Researcher: The target is a glutaredoxin family protein from Tessaracoccus, possibly just one domain of it: MAPAARVRLLTRSGCHLCEDAERIVQRTCQARGATYALVDVDSDEALKAEFSDHVPVLIIDDVVRSYWFVDEAALANWL

The starting binder is a nanobody, numbered sequentially along its chain: QVQLVESGGGLVQAGGSLRLSCVVSGSTISTYSMGWYRQAPGKQRELVAAIFDDGFIGYVDSVKGRFTISKDNAKKTVYLQMNSLKPEDTADYFCNLGSKARPGFSVWGQGTQVTVSS

Predicted starting complex, target first:
């Protein structure tokens, strides 16, 4: 049984910014011993309606912390 | 109601500069995140630059070092200074206003055309 990830990154297929954001999230979570989950925004109608204009969306502990770009220093501080 | 109006587009030769403005009415801008998008004919709309409520600024790689986003909270205006313009910068430019506290909140302007001739 894997532990629940406190970091979620909402993404979309074919999203170049999402690839950049995941690279930062993966690197920072690894350095801090944290896990993250990718969530396809198009897999849920409510997520699609709410977040489509702002992917990628970074959610930590159920709070939206940023979108479009991930600030590596800020992410490290939230972890 | 919140409205965004872009201006400052036009025709410019490669190597030239333009300054885009996005004036926001119906709200202050200090607590919102704002971004500039562009869309060239036949291409998907893409983010170019963003300035966040906490002062963080981001650029896509294709414009780093050439474009500068800034804002004036008192004038409720977001700017995009575009230097060293290239023909591939030709597009409609749109500003977007969003909020981390209201994730579904999104307001678009109607756009301003930038054409860069070689």
């Amino acid at each position: 049984m894997a532990p629940a990830a406190r970091v979620r990154l909402l993404t979309r297929s074919g999203c170049h910014l999402c690839e950049d954001a995941e690279r930062i999230v993966q690197r920072t979570c690894q350095a801090r011993g944290a896990t993250y989950a990718l969530v396809d925004v198009d897999s849920d109608e409510a997520l699609k309606a709410e977040f489509s204009d702002h992917v990628p969306v970074l959610i930590i502990d159920d709070v939206v912390r940023s979108y479009w770009f991930v600030d590596e220093a800020a992410l490290a501080n939230w972890l | 109601q919140v409205q965004l109006v872009e201006s400052g587009g036009g025709l410019v030769q490669a190597g030239g500069s333009l300054r885009l403005s996005c004036v926001v009415s119906g709200s202050t801008i200090s607590t919102y995140s704002m971004g500039w998008y562009r869309q060239a004919p036949g291409k998907q709309r893409e983010l170019v630059a963003a300035i966040f409520d906490d002062g963080f600024i981001g650029y896509v790689d294709s414009v780093k070092g050439r474009f500068t986003i800034s804002k004036d909270n008192a004038k409720k205006t977001v700017y995009l200074q575009m230097n060293s313009l290239k023909p591939e910068d030709t597009a409609d430019y749109f500003c977007n206003l969003g909020s981390k506290a209201r994730p579904g909140f999104s307001v678009w302007g109607q756009g301003t055309q930038v054409t860069v001739s070689s």

How does it sit?

Modeller: Every structure and outcome here is computed, and none is measured. The binder's Ser33, Leu47, Ala50, Phe52 and Val60 cover the target's aromatic run of Tyr67, Trp68 and Phe69. Its Tyr37, Ser106 and Trp108 hydrogen bond to target Asp53, while CDR3 lies along the target strand from Val64 to Tyr67 and reaches Glu50, Phe51 and His54.

Researcher: With that as the baseline, what about serine 33 to asparagine, glycine 58 to lysine and serine 106 to asparagine?

Modeller: Ser33 rests on target Tyr67, Gly58 grazes target Phe69, and Ser106 bonds to target Asp53. The variant is far inferior by the score and has no reliable pose. All three side chains grow, so crowding is possible.

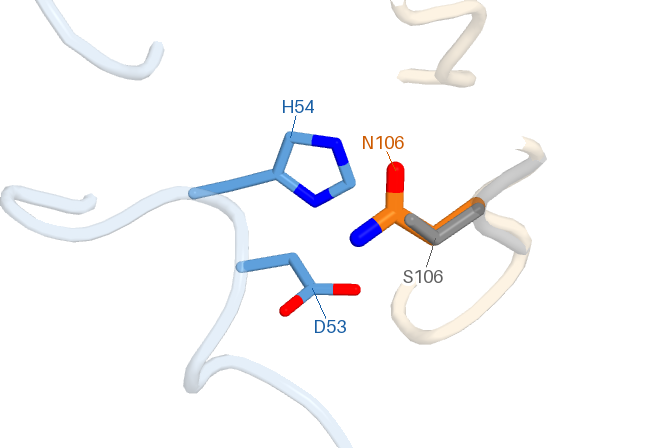
Serine 106 to asparagine, overlaid on the earlier pose near target Asp53 and His54, with the old side chain gray, the new orange and the target blue. Throughout, dashed lines are the polar contacts of just the one model drawn; a bond that most other predictions lack is treated as absent in the text.

Researcher: And phenylalanine 56 to tyrosine?

Modeller: This CDR2 ring lies against target Asp71. The substitution is predicted to be neutral. Tyrosine keeps that contact, and its hydroxyl apparently adds little.

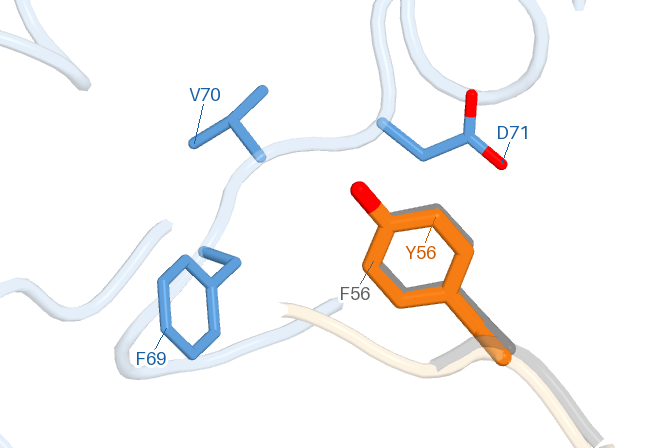
Phenylalanine 56 to tyrosine beside target Phe69, Val70 and Asp71.

Researcher: In CDR3, glycine 98 to alanine, lysine 100 to leucine and glycine 104 to serine?

Modeller: Gly98 bonds through its backbone to target Tyr67. Lys100 meets target Val64 and Tyr67 and bonds to the Arg65 backbone, while Gly104 skims target Glu50. The variant is expected to be a stronger binder and becomes the baseline. Ala98 nestles against target His54, Tyr67 and Trp68, Leu100 covers target Arg65 to Tyr67, and Ser104 rests on target Glu50. Added packing plausibly outweighs lost hydrogen bonds, including binder Asn96 to target His54, though no substitution can be credited alone.

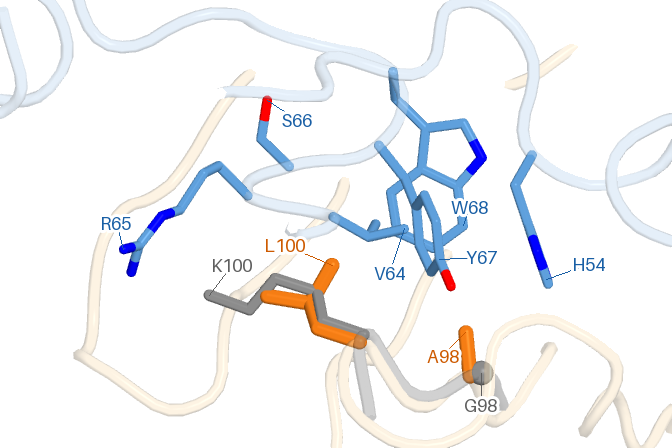
Lysine 100 to leucine and glycine 98 to alanine against target His54 and Val64 through Trp68.

Researcher: Glycine 58 to histidine, tyrosine 59 to valine and serine 104 to tyrosine?

Modeller: The first two only brush target Phe69, and Ser104 sits on target Glu50. Together they are predicted to be strongly deleterious. No dependable pose emerges, so contacts cannot identify the cause.

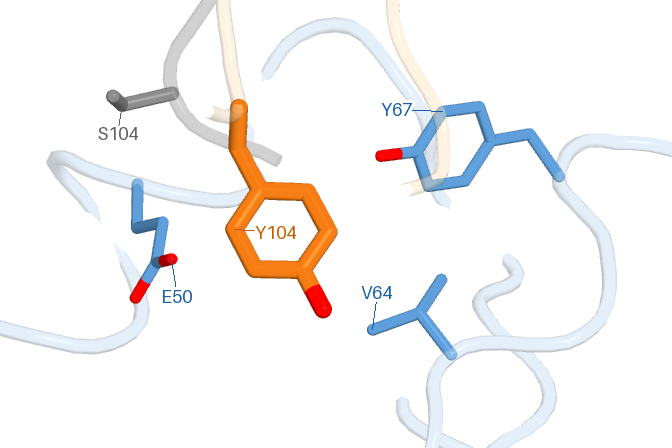
Serine 104 to tyrosine, overlaid on the earlier pose near target Glu50, Val64 and Tyr67.

Researcher: What does alanine 98 to leucine do?

Modeller: Ala98 is tucked among target His54, Tyr67 and Trp68. The variant is expected to be a much weaker binder, with no settled pose. The space between those rings probably fits a methyl group but not a branched chain.

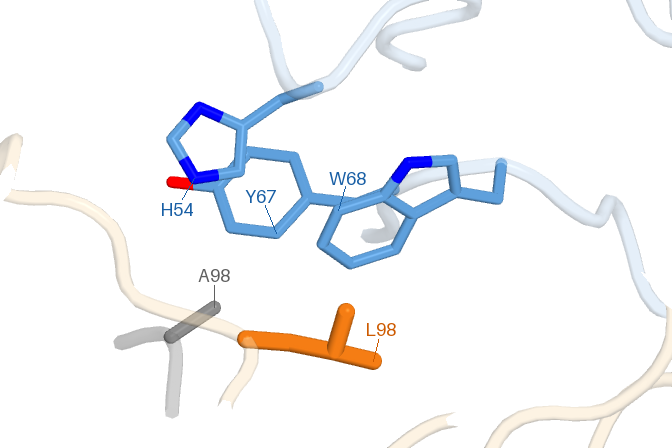
Alanine 98 to leucine among target His54, Tyr67 and Trp68.

Researcher: Leucine 100 to tyrosine, proline 103 to isoleucine and serine 106 to histidine?

Modeller: Leu100 follows the target strand, Pro103 contacts target Glu50, Phe51 and Val64, and Ser106 bonds to target Asp53. By the score this is far inferior, and its placement is uncertain. Three CDR3 contacts change at once, perhaps distorting the loop.

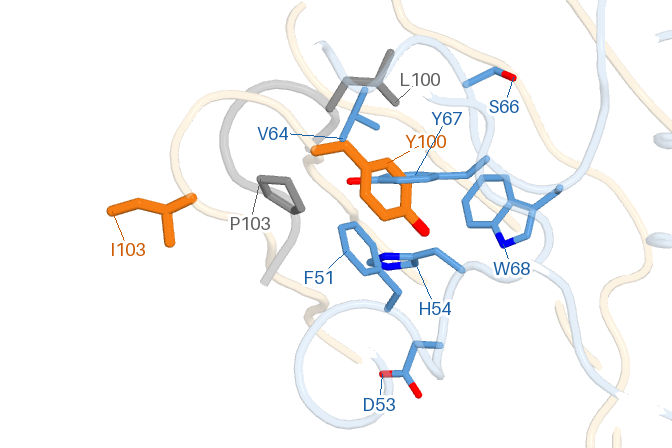
Leucine 100 to tyrosine and proline 103 to isoleucine, overlaid on the earlier pose near target Phe51, His54, Val64 and Tyr67.

Researcher: Phenylalanine 52 to tyrosine, serine 99 to alanine and serine 106 to tyrosine?

Modeller: Phe52 lies on target Ser66, Tyr67 and Trp68, the Ser99 backbone bonds to target Tyr67, and Ser106 to target Asp53. The set is predicted to be deleterious and yields no trustworthy pose. Alanine can still make a backbone bond, so the added bulk at 52 or 106 seems more suspect.

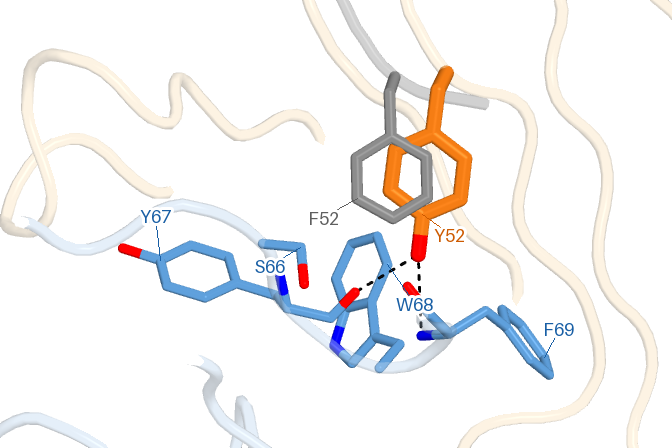
Phenylalanine 52 to tyrosine beside target Ser66 through Phe69.

Researcher: Alanine 50 to glycine, phenylalanine 105 to tyrosine and serine 106 to proline?

Modeller: Ala50 packs against target Trp68 and Phe69, Phe105 skims target His54, and Ser106 holds target Asp53. A weaker binder is expected. Gly50 hardly reaches the rings, neither Tyr105 nor Pro106 keeps a lasting contact, and binder Trp108 loses its bond to target Asp53. Thinner packing and lost bonds probably both matter.

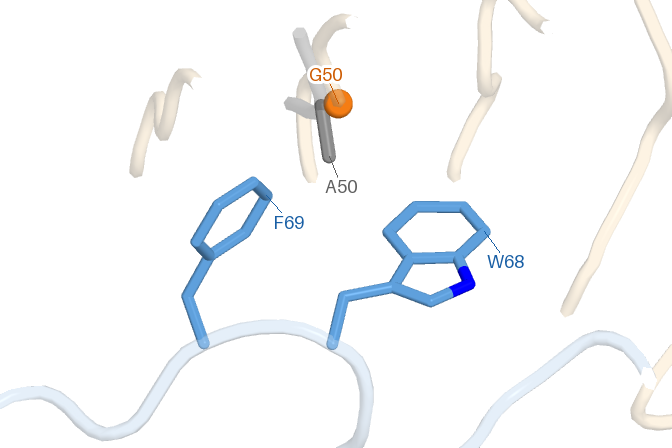
Alanine 50 to glycine beside target Trp68 and Phe69.

Researcher: Proline 103 to glycine, alone?

Modeller: Its ring rests on target Glu50, Phe51 and Val64. The substitution is predicted to be severely deleterious, leaving the pose unresolved. Glycine gives up both packing and backbone stiffness, which this version of the loop seems to need.

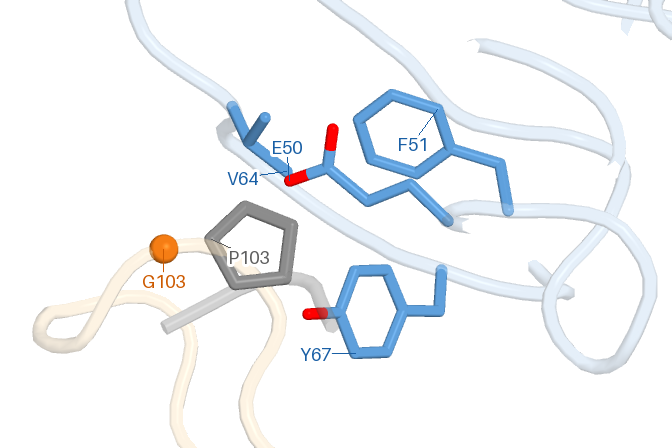
Proline 103 to glycine near target Glu50, Phe51, Val64 and Tyr67.

Researcher: Phenylalanine 52 to leucine, phenylalanine 56 to tryptophan and proline 103 to asparagine?

Modeller: Phe52 covers target Ser66 to Trp68, Phe56 meets target Asp71, and Pro103 lies by target Phe51. The variant is far inferior by the score, without a credible pose. Losing the proline could be enough, but the effects are not separated.

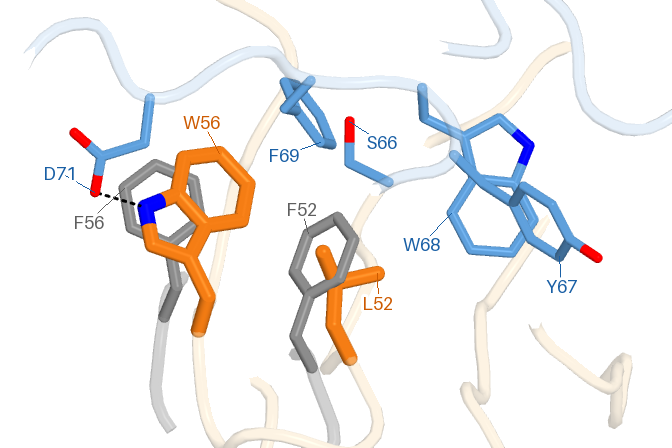
Phenylalanine 52 to leucine and phenylalanine 56 to tryptophan near target Ser66 through Phe69 and Asp71.

Researcher: In CDR2, aspartate 54 to serine, phenylalanine 56 to tyrosine and isoleucine 57 to threonine?

Modeller: Only Phe56 has a steady contact, with target Asp71. The combination is predicted to be beneficial and becomes the baseline. Tyr56 keeps that contact, while Ser54 and Thr57 make none, so contacts do not explain the gain. Removing a negative charge may help against an acidic target surface.

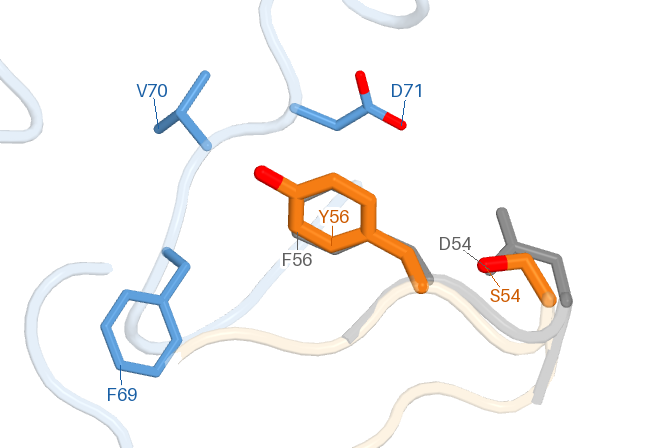
Phenylalanine 56 to tyrosine and aspartate 54 to serine near target Phe69, Val70 and Asp71.

Researcher: Alanine 50 to isoleucine?

Modeller: Ala50 sits on target Trp68 and Phe69. The variant is about level by the score, although the binder shifts. Ile50 meets target Tyr67 and Phe69, and binder Ser33 and Tyr56 gain contacts, but binder Tyr37 loses its bonds to target Asp53 and Trp68. The gains and losses seem to cancel, and the baseline stays.

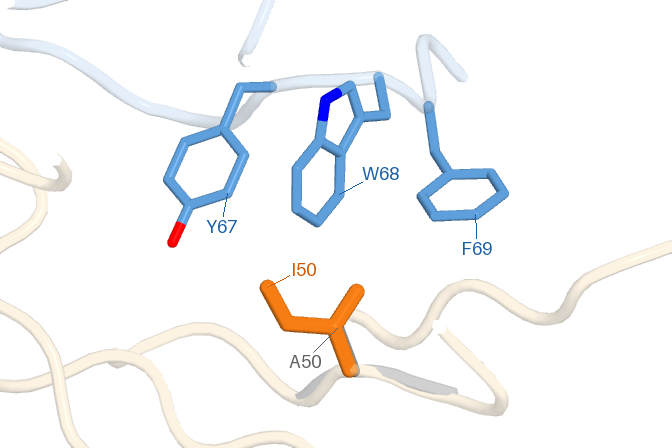
Alanine 50 to isoleucine near target Tyr67, Trp68 and Phe69, with the old binder overlaid on the new pose.

Researcher: Phenylalanine 52 to glutamine, tyrosine 56 to isoleucine and leucine 100 to proline?

Modeller: Phe52 now contacts target Ser66, Trp68 and Phe69, Tyr56 meets target Asp71, and Leu100 lines the target strand. The set is predicted to be neutral. Gln52 bonds to the target Tyr67 backbone, Ile56 keeps its partner, and Pro100 spans target Val64 to Tyr67. At target Asp53, a salt bridge from binder Arg45 replaces the Ser106 bond. These positions apparently can do without aromatic rings.

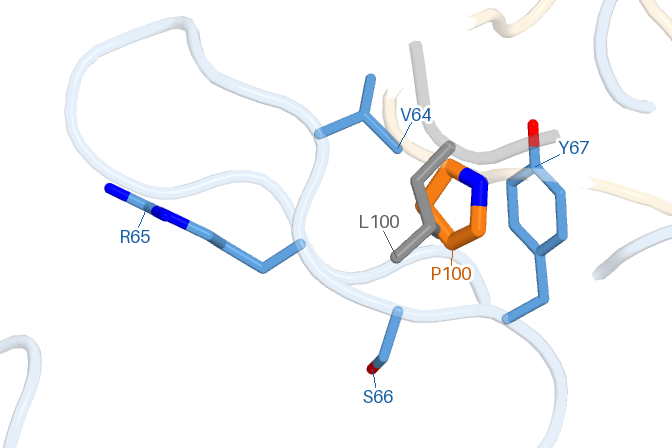
Leucine 100 to proline along target Val64 through Tyr67.

Researcher: Tyrosine 59 to glutamate, proline 103 to glycine and phenylalanine 105 to glutamine?

Modeller: Tyr59 grazes target Phe69 and Phe105 target His54. Pro103 rests on target Glu50 and Phe51, with a backbone bond to His54. Predicted binding is essentially unchanged. Glu59 stays marginal and Gln105 has no stable contact. Gly103 bonds through its backbone to target Glu50, which binder Arg102 also reaches, while binder Ser106 and Trp108 lose their bonds to target Asp53. The loop seems to find another fit, so the cost of losing proline depends on context.

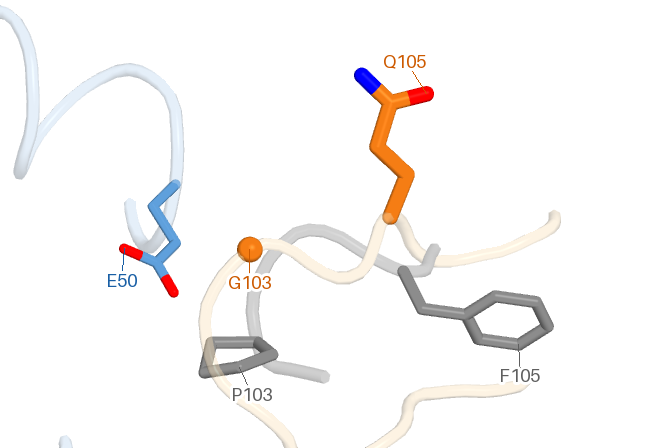
Proline 103 to glycine and phenylalanine 105 to glutamine near target Glu50, with the old binder overlaid on the new pose.

Researcher: Glycine 35 to phenylalanine, leucine 100 to tryptophan and serine 106 to alanine?

Modeller: Gly35 just reaches target Trp68, Leu100 covers target Arg65 to Tyr67, and Ser106 bonds to target Asp53. This is expected to be a far weaker binder, with no convincing pose. Two large rings may not fit, and alanine lacks serine's hydroxyl.

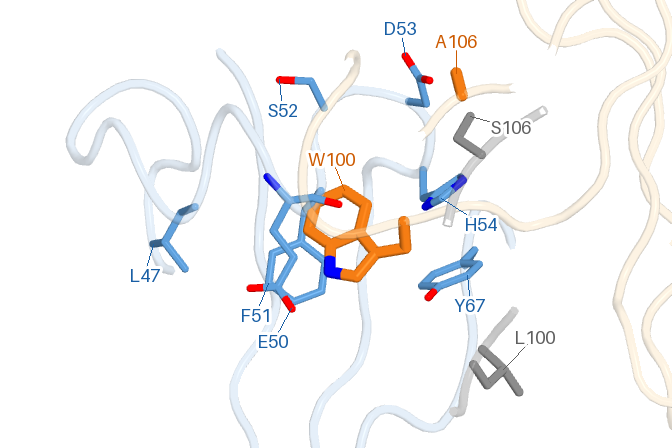
Leucine 100 to tryptophan and serine 106 to alanine, overlaid on the earlier pose near target Glu50 through His54 and Tyr67.

Researcher: Alanine 50 to isoleucine, tyrosine 56 to phenylalanine and serine 104 to arginine?

Modeller: They contact target Trp68 and Phe69, Asp71, and Glu50, respectively. The variant is markedly inferior by the score. Ile50 keeps both rings and Phe56 spreads over target Phe69 to Asp71, but Arg104 only brushes target Glu50 and its neighbours. Binder Tyr37 again loses its bonds. Isoleucine alone is neutral, so the arginine or the combination is the likelier cause.

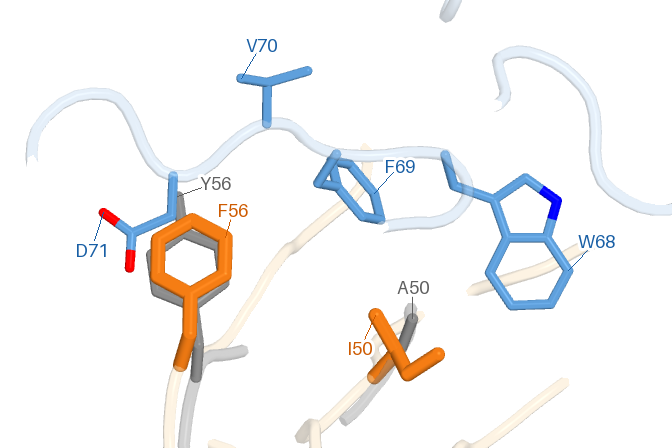
Tyrosine 56 to phenylalanine and alanine 50 to isoleucine beside target Trp68 through Asp71.

Researcher: Glycine 35 to glutamine, phenylalanine 52 to aspartate and tyrosine 56 to phenylalanine?

Modeller: Gly35 skims target Trp68, Phe52 lies on target Ser66, Trp68 and Phe69, and Tyr56 meets target Asp71. The prediction is strongly deleterious, with no clear pose. Burying a charge against aromatic rings could be costly, as could filling the space at 35.

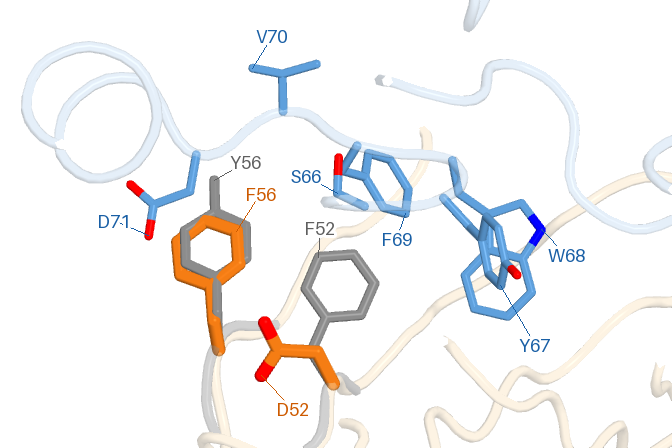
Phenylalanine 52 to aspartate and tyrosine 56 to phenylalanine, overlaid on the earlier pose near target Ser66 through Asp71.

Researcher: Phenylalanine 52 to leucine, by itself?

Modeller: The ring presses on target Ser66, Trp68 and Phe69. The variant is far superior by the score and becomes the baseline. Leu52 only lightly touches target Ser66 to Phe69, and binder Asn96 regains its bond to target His54. A smaller nonpolar side chain may let the surfaces settle together. The earlier loss with this leucine probably comes from its companion substitutions or the different baseline.

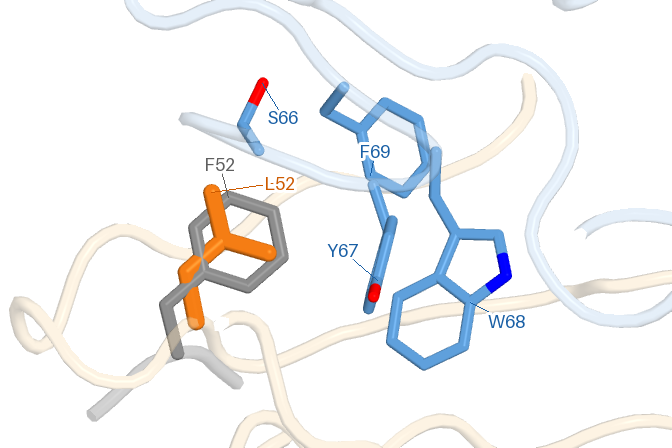
Phenylalanine 52 to leucine beside target Ser66 through Phe69.

Researcher: Glycine 58 to tyrosine, serine 99 to asparagine and leucine 100 to isoleucine?

Modeller: Gly58 grazes target Phe69, the Ser99 backbone bonds to target Tyr67, and Leu100 follows the target strand. A much weaker binder is expected, and no firm pose appears. Every variant enlarging Gly58 fares badly, suggesting little room, though none tests it alone.

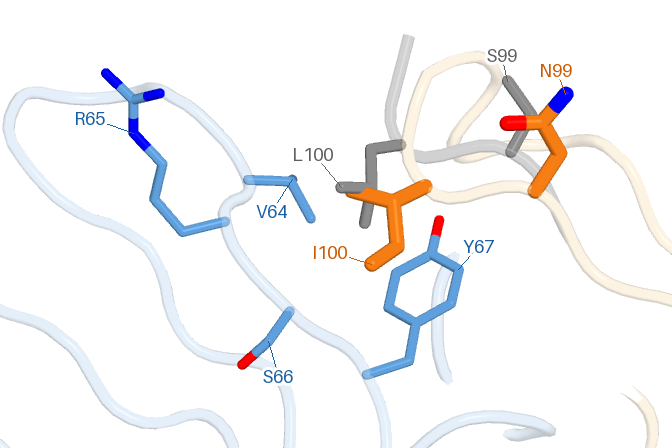
Leucine 100 to isoleucine and serine 99 to asparagine along target Val64 through Tyr67.

Researcher: Which design is best overall?

Modeller: The one carrying Leu52, Ser54, Tyr56, Thr57, Ala98, Leu100 and Ser104. It is far superior to the start by the score, and its interface is confidently predicted: QVQLVESGGGLVQAGGSLRLSCVVSGSTISTYSMGWYRQAPGKQRELVAAILDSGYTGYVDSVKGRFTISKDNAKKTVYLQMNSLKPEDTADYFCNLASLARPSFSVWGQGTQVTVSS

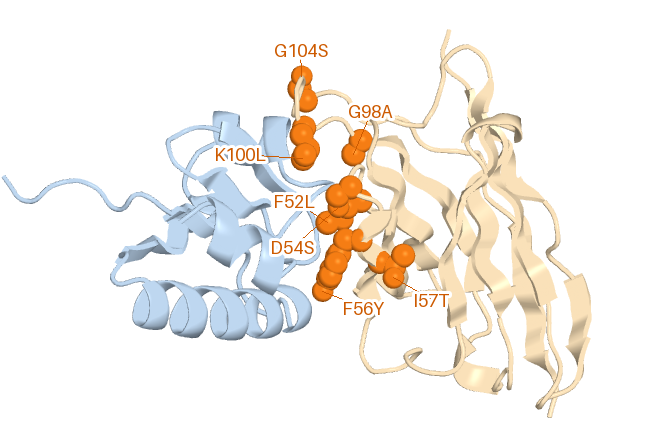
The final complex, with the target pale blue, the binder pale orange and side chains that differ from the start as orange spheres.

Researcher: What does this target want from a binder?

Modeller: The predictions favor modest nonpolar side chains around target Tyr67, Trp68 and Phe69: binder Leu47, Ala50, Leu52 and Ala98, with Leu100 along the strand. They favor hydrogen bonds from binder Tyr37, Ser106 and Trp108 to target Asp53, from Asn96 to target His54, and from the Ser99 backbone to target Tyr67. Binder Pro103 suits target Glu50 and Phe51, while position 56, beside target Asp71, is more tolerant. Binder Asp61 remains near target Asp20, a possible repulsion left untested.

They disfavor leucine at 98 and, in most settings, losing Pro103. On evidence from combined substitutions only, they also argue against enlarging Gly35 or Gly58, aspartate at 52, and bulky side chains at 100, 104 or 106.